Interviewer: The binder covers a mostly helical surface of an HPt domain-containing protein, where hydrophobic side chains lie beside acidic ones.

The target is: MKIPDDPFVQELLPEFIDTWMDDLQNNMPKYLESKNSTELYRLAHTLKGSCLQFGLDEIAAKGIELMEYAKNEEWSKANEIANSLLGLFKNAKDFLIEKGLYEIE

The starting nanobody, our first reference, is: QVQLQESGGGLVQAGGSLRLSCAASGYSIKGASNGWYRQAPGKEREFVAAIGRTGTTNYADSVKGRFTISRDNAKNTVYLQMNSLKPEDTAVYYCAAFALRGGLKWYWGQGTQVTVSS

Predicted complex (target, then binder):
Amino acid sequence: MKIPDDPFVQELLPEFIDTWMDDLQNNMPKYLESKNSTELYRLAHTLKGSCLQFGLDEIAAKGIELMEYAKNEEWSKANEIANSLLGLFKNAKDFLIEKGLYEIE
Amino acid sequence: QVQLQESGGGLVQAGGSLRLSCAASGYSIKGASNGWYRQAPGKEREFVAAIGRTGTTNYADSVKGRFTISRDNAKNTVYLQMNSLKPEDTAVYYCAAFALRGGLKWYWGQGTQVTVSS
């Protein structure tokens, strides 16, 4: 990941990552299980837009892919993306911990 | 839903002071992060100050020691106290928030003009 220069964005990074990891664990599986393409698309769109602003371009790219899979109801491919997202956020968290920029609170 | 409304801008002589207010609605500023940005004509918007959820503050180097960000949780309002104002501080000032819950997106106020005359 690329750490943003903006001090306000840097201040938000730990909570941003934790909030997404929580949503990916508690809400996204429900949308996949129920095949709720509308909510999955909205989640993916928010993932793309927010991750671009927080320097998480790889995750934003996965958001773009997930938007298309949700729109086209390609559930096998959507599940593959979903299974990778939590690991990508864990990698970003580990990077911030190494930089001393992650504080739990 | 989330709305931010700035007030308190105006014309002031160099060396003077202004206090900007940002009234938030649609979310609680308690436990949230808020910031101030500014944009002068022909320039990019720049960071001014931020207050984090635990009360930690950050300032741009150009305003350190002169500006103070604060909040009043009871009024759901964020403030920017601007002292020792310089003509270079002339800009439209924007309040900003990022909604970590309920949207994961930026919210901006309409802006308030601050003009510092020499």
């Amino acid at each position: 990941m690329k750490i943003p220069d903006d001090p306000f964005v840097q201040e938000l990074l730990p909570e941003f990552i934790d909030t997404w990891m929580d949503d990916l664990q508690n809400n996204m599986p429900k949308y996949l299980e129920s095949k709720n393409s509308t909510e999955l698309y909205r989640l993916a769109h928010t993932l793309k837009g927010s991750c671009l602003q927080f320097g998480l371009d790889e995750i934003a790219a996965k958001g773009i892919e997930l938007m298309e899979y949700a729109k086209n109801e390609e559930w096998s491919k959507a599940n593959e993306i979903a299974n990778s997202l939590l690991g990508l956020f864990k990698n970003a968290k580990d990077f911030l911990i190494e930089k001393g920029l992650y504080e739990i609170e | 839903q989330v709305q931010l409304q700035e007030s308190g801008g105006g014309l002031v002589q160099a060396g003077g002071s202004l206090r900007l207010s940002c009234a938030a609605s649609g979310y609680s500023i308690k436990g949230a992060s808020n910031g101030w940005y500014r944009q002068a004509p022909g320039k990019e918007r720049e960071f001014v100050a931020a207050i984090g959820r635990t009360g930690t503050t950050n300032y741009a180097d150009s305003v350190k020691g002169r500006f103070t960000i604060s909040r009043d949780n009871a009024k759901n309002t964020v403030y920017l106290q601007m002292n020792s104002l310089k003509p270079e501080d002339t800009a439209v000032y924007y309040c900003a928030a990022f909604a970590l819950r309920g949207g994961l997106k930026w919210y901006w106020g309409q802006g308030t003009q601050v003009t510092v005359s020499s």

How do they meet?

Designer: The nanobody's framework and loops surround target F8, CDR2 reaches target E15, and CDR3 extends over target L12, F16, W20 and F54. Numbering is sequential along each chain, not by antibody convention. All structures here are modeled, so every effect on binding is a prediction, not a measurement.

Interviewer: What does G35I/A50R/F98Y do to the binder?

Designer: G35 in CDR1 grazes target F8, A50 in CDR2 rests against it, and F98 in CDR3 contacts target L12 and F54. The combination is predicted to be very harmful, leaving no reliable binding arrangement. Larger side chains may crowd target F8.

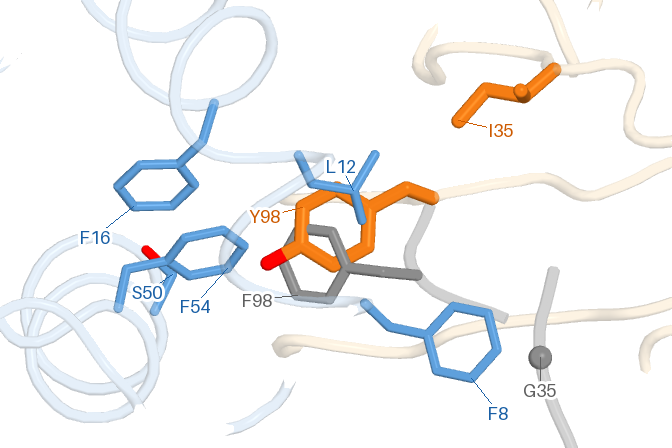
F98Y and G35I near target F8, L12 and F54, with old side chains gray, new ones orange and target residues blue. Only one of the repeated predictions is pictured each time, with dashes for its possible hydrogen bonds; some don't hold up in repeat predictions, and the text doesn't count them.

Interviewer: And F98Y/K105M/W106I?

Designer: All are in CDR3. F98 touches target L12 and F54, K105 has no lasting partner, and W106 contacts target F8 and V9 and hydrogen-bonds to target Q53. This set is predicted to be helpful and becomes the reference. Y98 adds target F16, which binder L100 and L104 release, and M105 covers target G49 and S50. I106 meets target F8, Q53 and F54, its backbone hydrogen-bonding to that glutamine. Broader nonpolar packing may explain the joint gain.

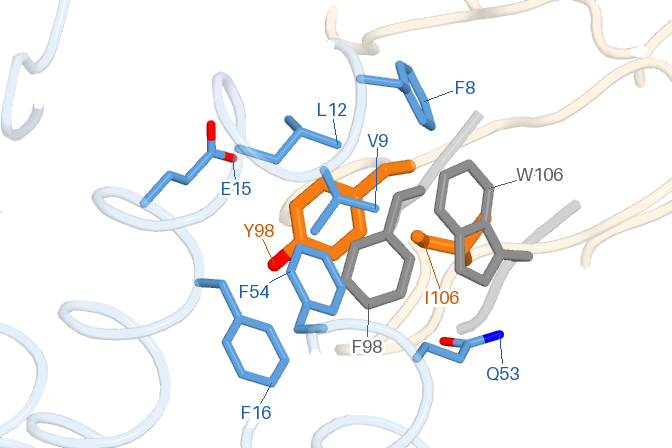
F98Y and W106I among target F8, F16, Q53 and F54.

Interviewer: What about N34Y/R53S/T56I/N58Y?

Designer: N34 in CDR1 brushes target F8. In CDR2, R53 forms a salt bridge with target E15, T56 has no regular contact, and N58 skims target P7. The prediction is strongly harmful, with no dependable complex. Losing the charge pair may contribute.

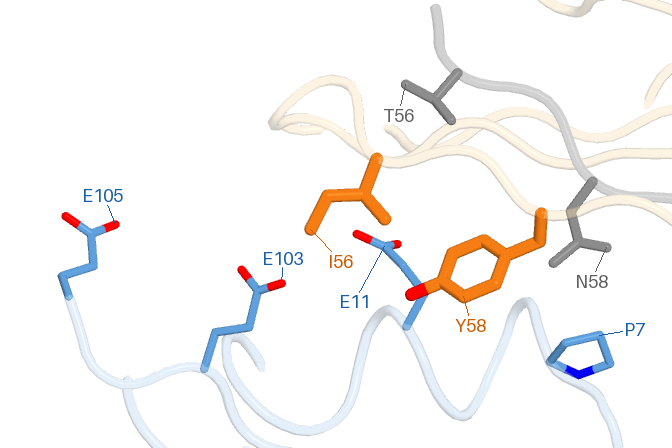
N58Y and T56I with target P7 and E11.

Interviewer: How does I106L fare alone?

Designer: I106 sits against target F8, Q53 and F54. Although leucine is the same size, it is predicted to be very harmful, and the binder's placement becomes uncertain. Isoleucine's branching near the backbone may fit this spot better.

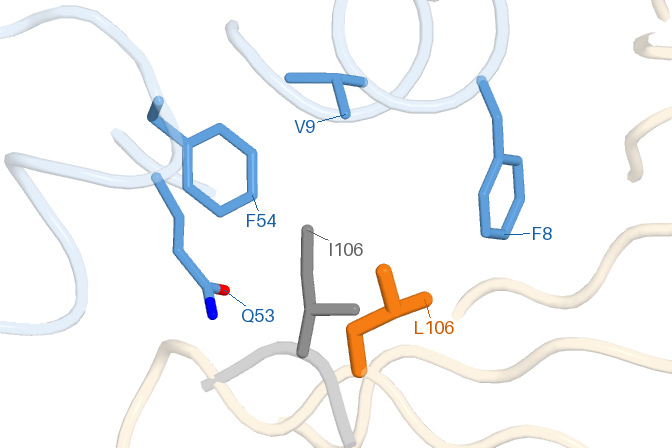
I106L beside target F8, Q53 and F54.

Interviewer: And M105I next door?

Designer: M105 lies over target G49 and S50. A large harmful effect is predicted, without a trustworthy pose. Flexible methionine can probably lie flat against the helix where branched isoleucine cannot.

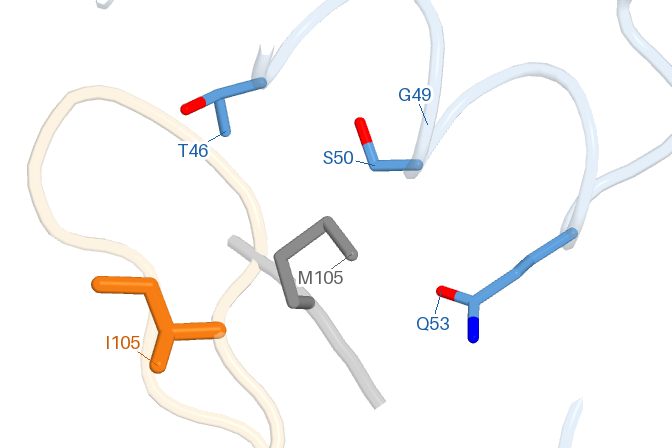
M105I beside target G49 and S50.

Interviewer: What happens with R53I/T54G/M105F/I106L?

Designer: R53 pairs with target E15, T54 in CDR2 grazes target E105, and M105 and I106 hold the contacts just described. These mutations are predicted to be severely harmful, yielding no convincing complex. I106L could suffice, given its effect alone.

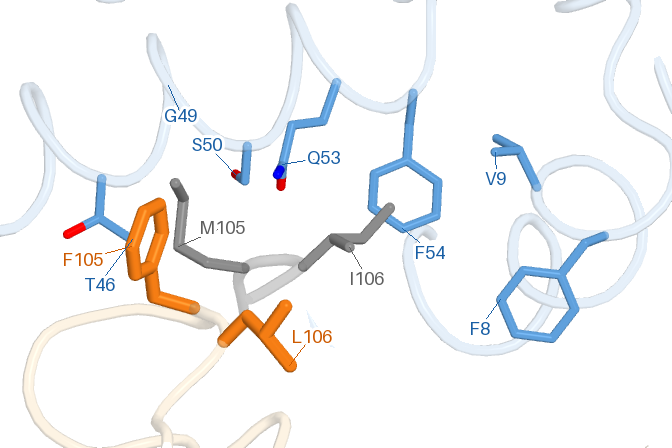
M105F and I106L with target G49, S50, Q53 and F54.

Interviewer: What of L100Y/L104E/I106Y?

Designer: Within CDR3, L100 touches target E15, L104 meets target T19 and W20, and I106 meets target F8, Q53 and F54. The set is predicted to be very harmful, and no pose is credible. Burying glutamate's charge or accommodating tyrosine at 106 could be costly.

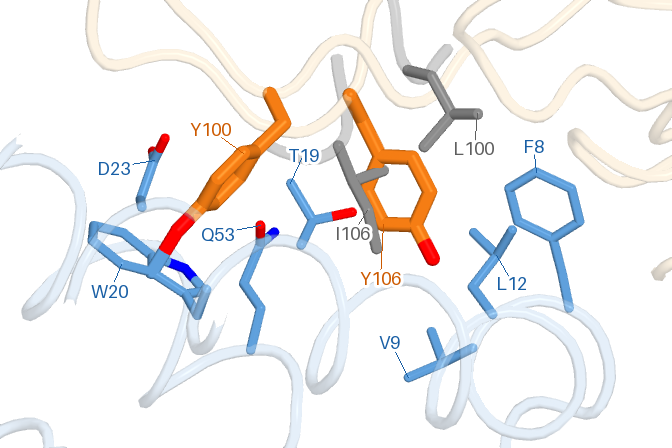
I106Y and L100Y with target F8, T19 and Q53.

Interviewer: And T54N?

Designer: T54 only brushes target E105. The mutation is predicted to be harmless, with essentially no change, so the reference stays. N54 finds no stable partner, suggesting a peripheral position.

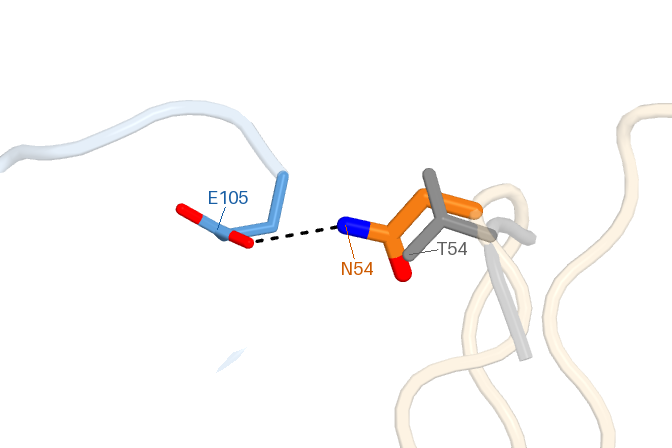
T54N near target E105.

Interviewer: What does G52Y do?

Designer: G52 in CDR2 makes no persistent contact. Tyrosine is predicted to be helpful, and this mutant becomes the reference. Y52 reaches target F8, E11 and L12, while binder A50 regains a contact with target F8 lost earlier. The ring probably fills space that glycine leaves empty.

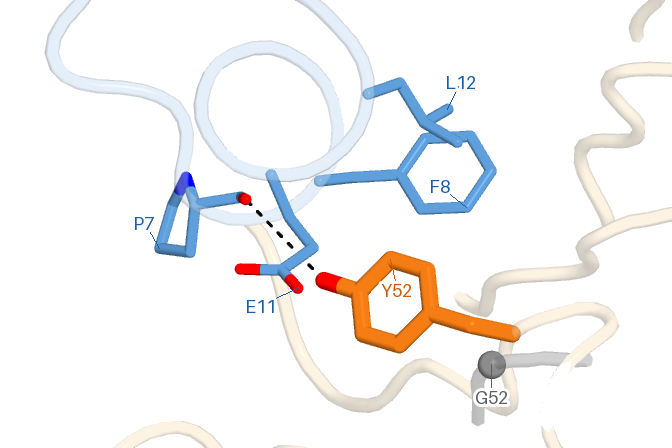
G52Y with target F8, E11 and L12.

Interviewer: How about N34K/Y52M/L104Y?

Designer: N34 skims target F8, Y52 covers target F8, E11 and L12, and L104 touches target T19 and W20. Together the mutations are predicted to be harmful. Yet K34 and M52 keep those partners, and Y104 gains packing plus hydrogen bonds to target D23 and the target T19 backbone. The contacts do not explain the loss.

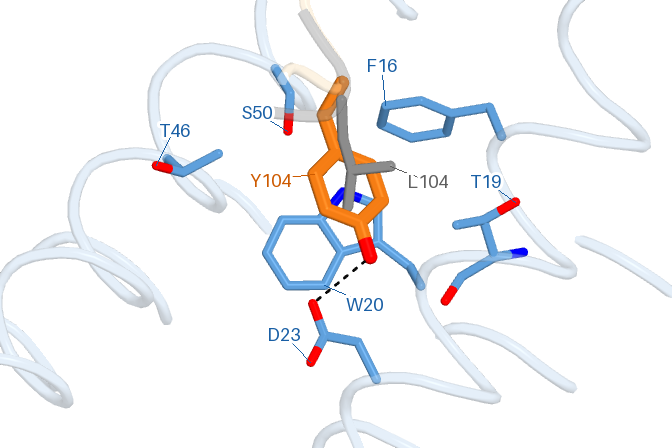
L104Y among target F16, T19, W20 and D23.

Interviewer: And N34D/Y52V/Y98N?

Designer: N34 and Y52 sit as before, while Y98 spans target L12, E15, F16 and F54. The predicted effect is harmful. V52 retains only target E11, and N98 only target L12, so the smaller side chains probably leave hydrophobic surface uncovered.

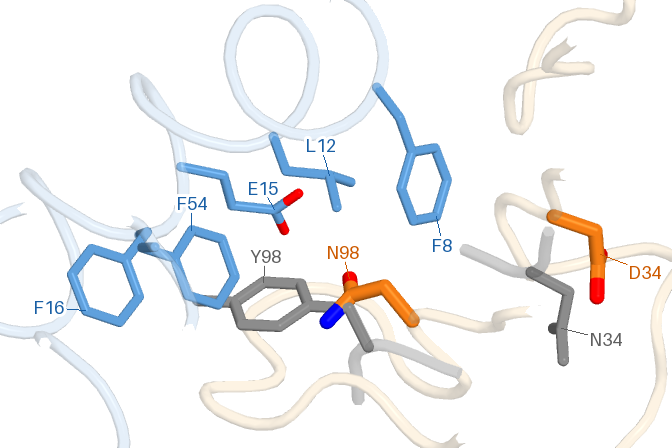
Y98N and N34D with target F8, L12, F16 and F54.

Interviewer: What comes of N34D/Y52L/R53S/G103Q?

Designer: Besides the same N34 and Y52 contacts, R53 pairs with target E15, and G103 in CDR3 grazes target T46. This combination is predicted to be harmful. L52 loses target L12 and S53 loses the salt bridge, and either may matter. D34 and Q103 remain marginal.

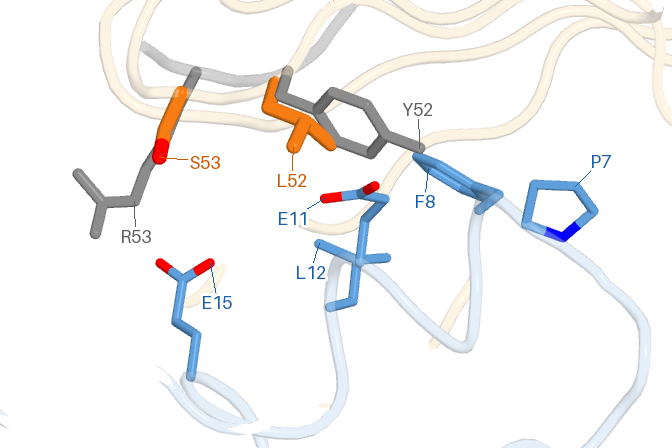
Y52L and R53S with target F8, L12 and E15.

Interviewer: And Y52D/N58K/L100Y?

Designer: Y52 covers target F8, E11 and L12, N58 brushes target P7, and L100 meets target E15 and T19. The set is predicted to be harmful. K58 gains a salt bridge to target E11, but D52 puts a negative charge near that same glutamate, and Y100 keeps only target T19. Repulsion and lost packing probably outweigh the bridge.

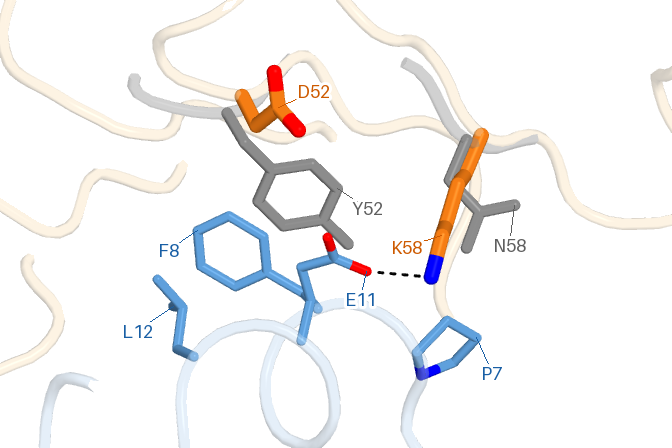
Y52D and N58K near target P7, F8 and E11.

Interviewer: What about N34K/Y52S/A96H/I106Y?

Designer: All four original residues touch target F8: N34 and CDR3's A96 lightly, Y52 and I106 more fully. A strongly harmful result is predicted, with no reliable placement. Removing one ring while adding bulk elsewhere may spoil the fit around that phenylalanine.

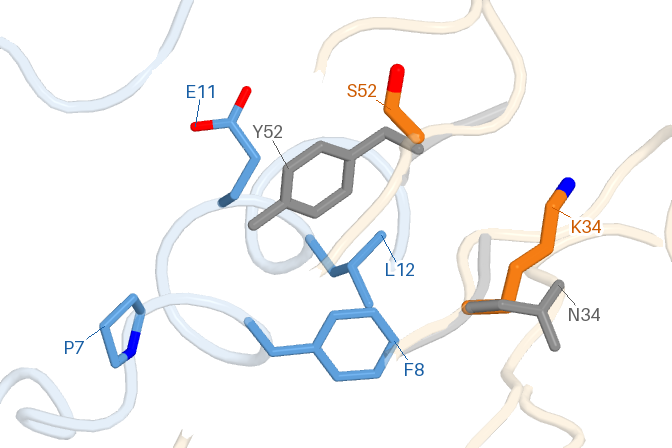
Y52S and N34K near target F8 and E11, with the mutant laid onto the reference's pose.

Interviewer: How does N34L/G35M/R53Y/L100Q fare?

Designer: N34 and G35 skim target F8, R53 pairs with target E15, and L100 contacts target E15 and T19. These changes are predicted to be very harmful, leaving the complex uncertain. Crowding at 35 and the missing salt bridge are plausible causes.

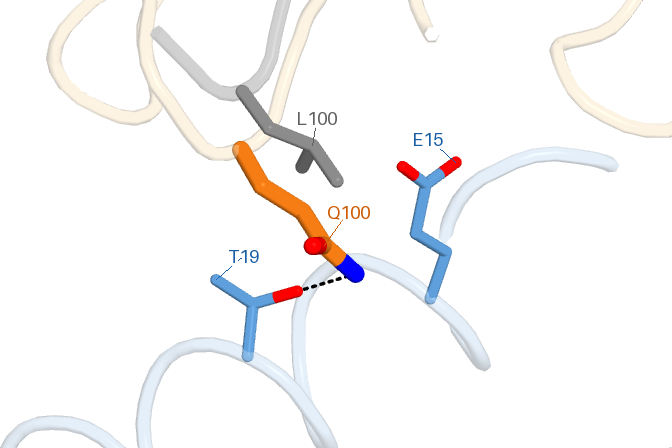
L100Q beside target E15 and T19.

Interviewer: And N34V/N58D/Y98F/L100K?

Designer: N34 and N58 graze target F8 and P7, respectively. Y98 spans target L12, E15, F16 and F54, and L100 meets target E15 and T19. The combination is predicted to be helpful and becomes the reference. V34 and D58 stay marginal, F98 and K100 give up target E15, and binder I106 loses target F8. These contacts leave the gain unexplained, and no single mutation can take credit.

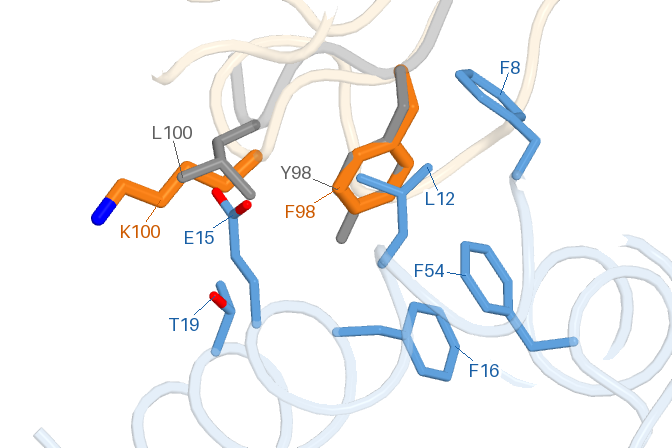
Y98F and L100K with target L12, E15, F16 and T19.

Interviewer: What does G31R do?

Designer: G31 in CDR1 has no consistent target contact. Arginine is predicted to be harmless but brings no clear gain, so the reference stands. R31 also finds no partner, probably because it lies outside the interface.

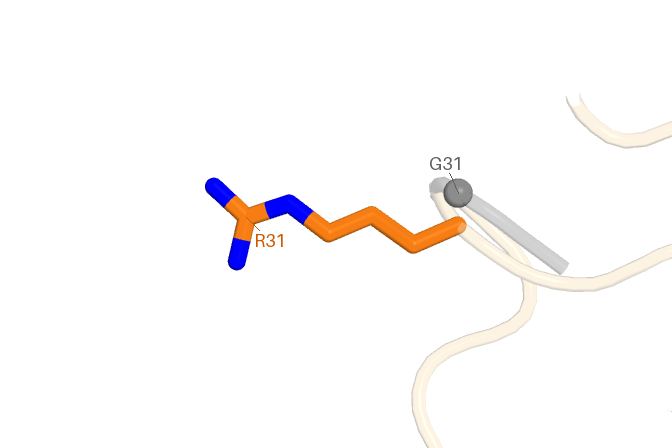
G31R, with no target residue close enough to draw.

Interviewer: Which design is best overall?

Designer: The current reference, predicted to bind far better than the start, with a confidently modeled interface. It carries N34V/G52Y/N58D/L100K/K105M/W106I, and position 98 is back to phenylalanine.

Its sequence is: QVQLQESGGGLVQAGGSLRLSCAASGYSIKGASVGWYRQAPGKEREFVAAIYRTGTTDYADSVKGRFTISRDNAKNTVYLQMNSLKPEDTAVYYCAAFAKRGGLMIYWGQGTQVTVSS

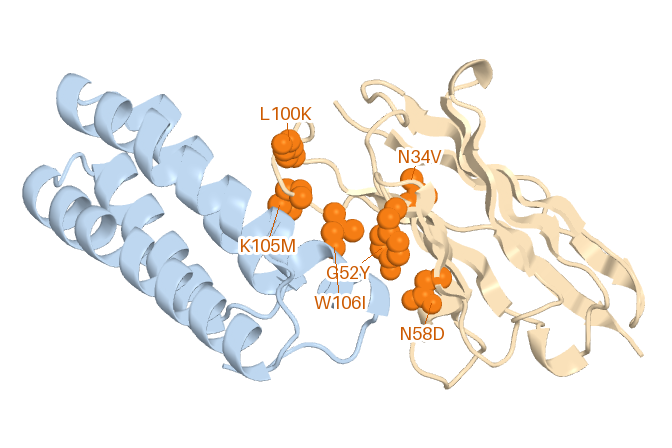
The final complex, target pale blue and binder pale orange, with side chains that differ from the start as orange spheres.

Interviewer: So what does this target want from a binder?

Designer: The predictions favor closely fitted hydrophobic coverage. Single mutations give the clearest support: tyrosine at 52 against target F8 and E11, flexible methionine at 105 over target G49 and S50, and isoleucine at 106 against target Q53 and F54.

Less directly, they favor an aromatic ring at 98 over target L12, F16 and F54, arginine at 53 opposite target E15, and leucine at 104 against target T19 and W20. Binder S33, Y37 and F47 also surround target F8, though no mutant tests them.

They disfavor isoleucine at 105 and leucine at 106, however conservative those look. Combined mutations also suggest avoiding bulk at 35, small side chains at 52 or 98, acidic ones at 52 or 104, and loss of the salt bridge to target E15.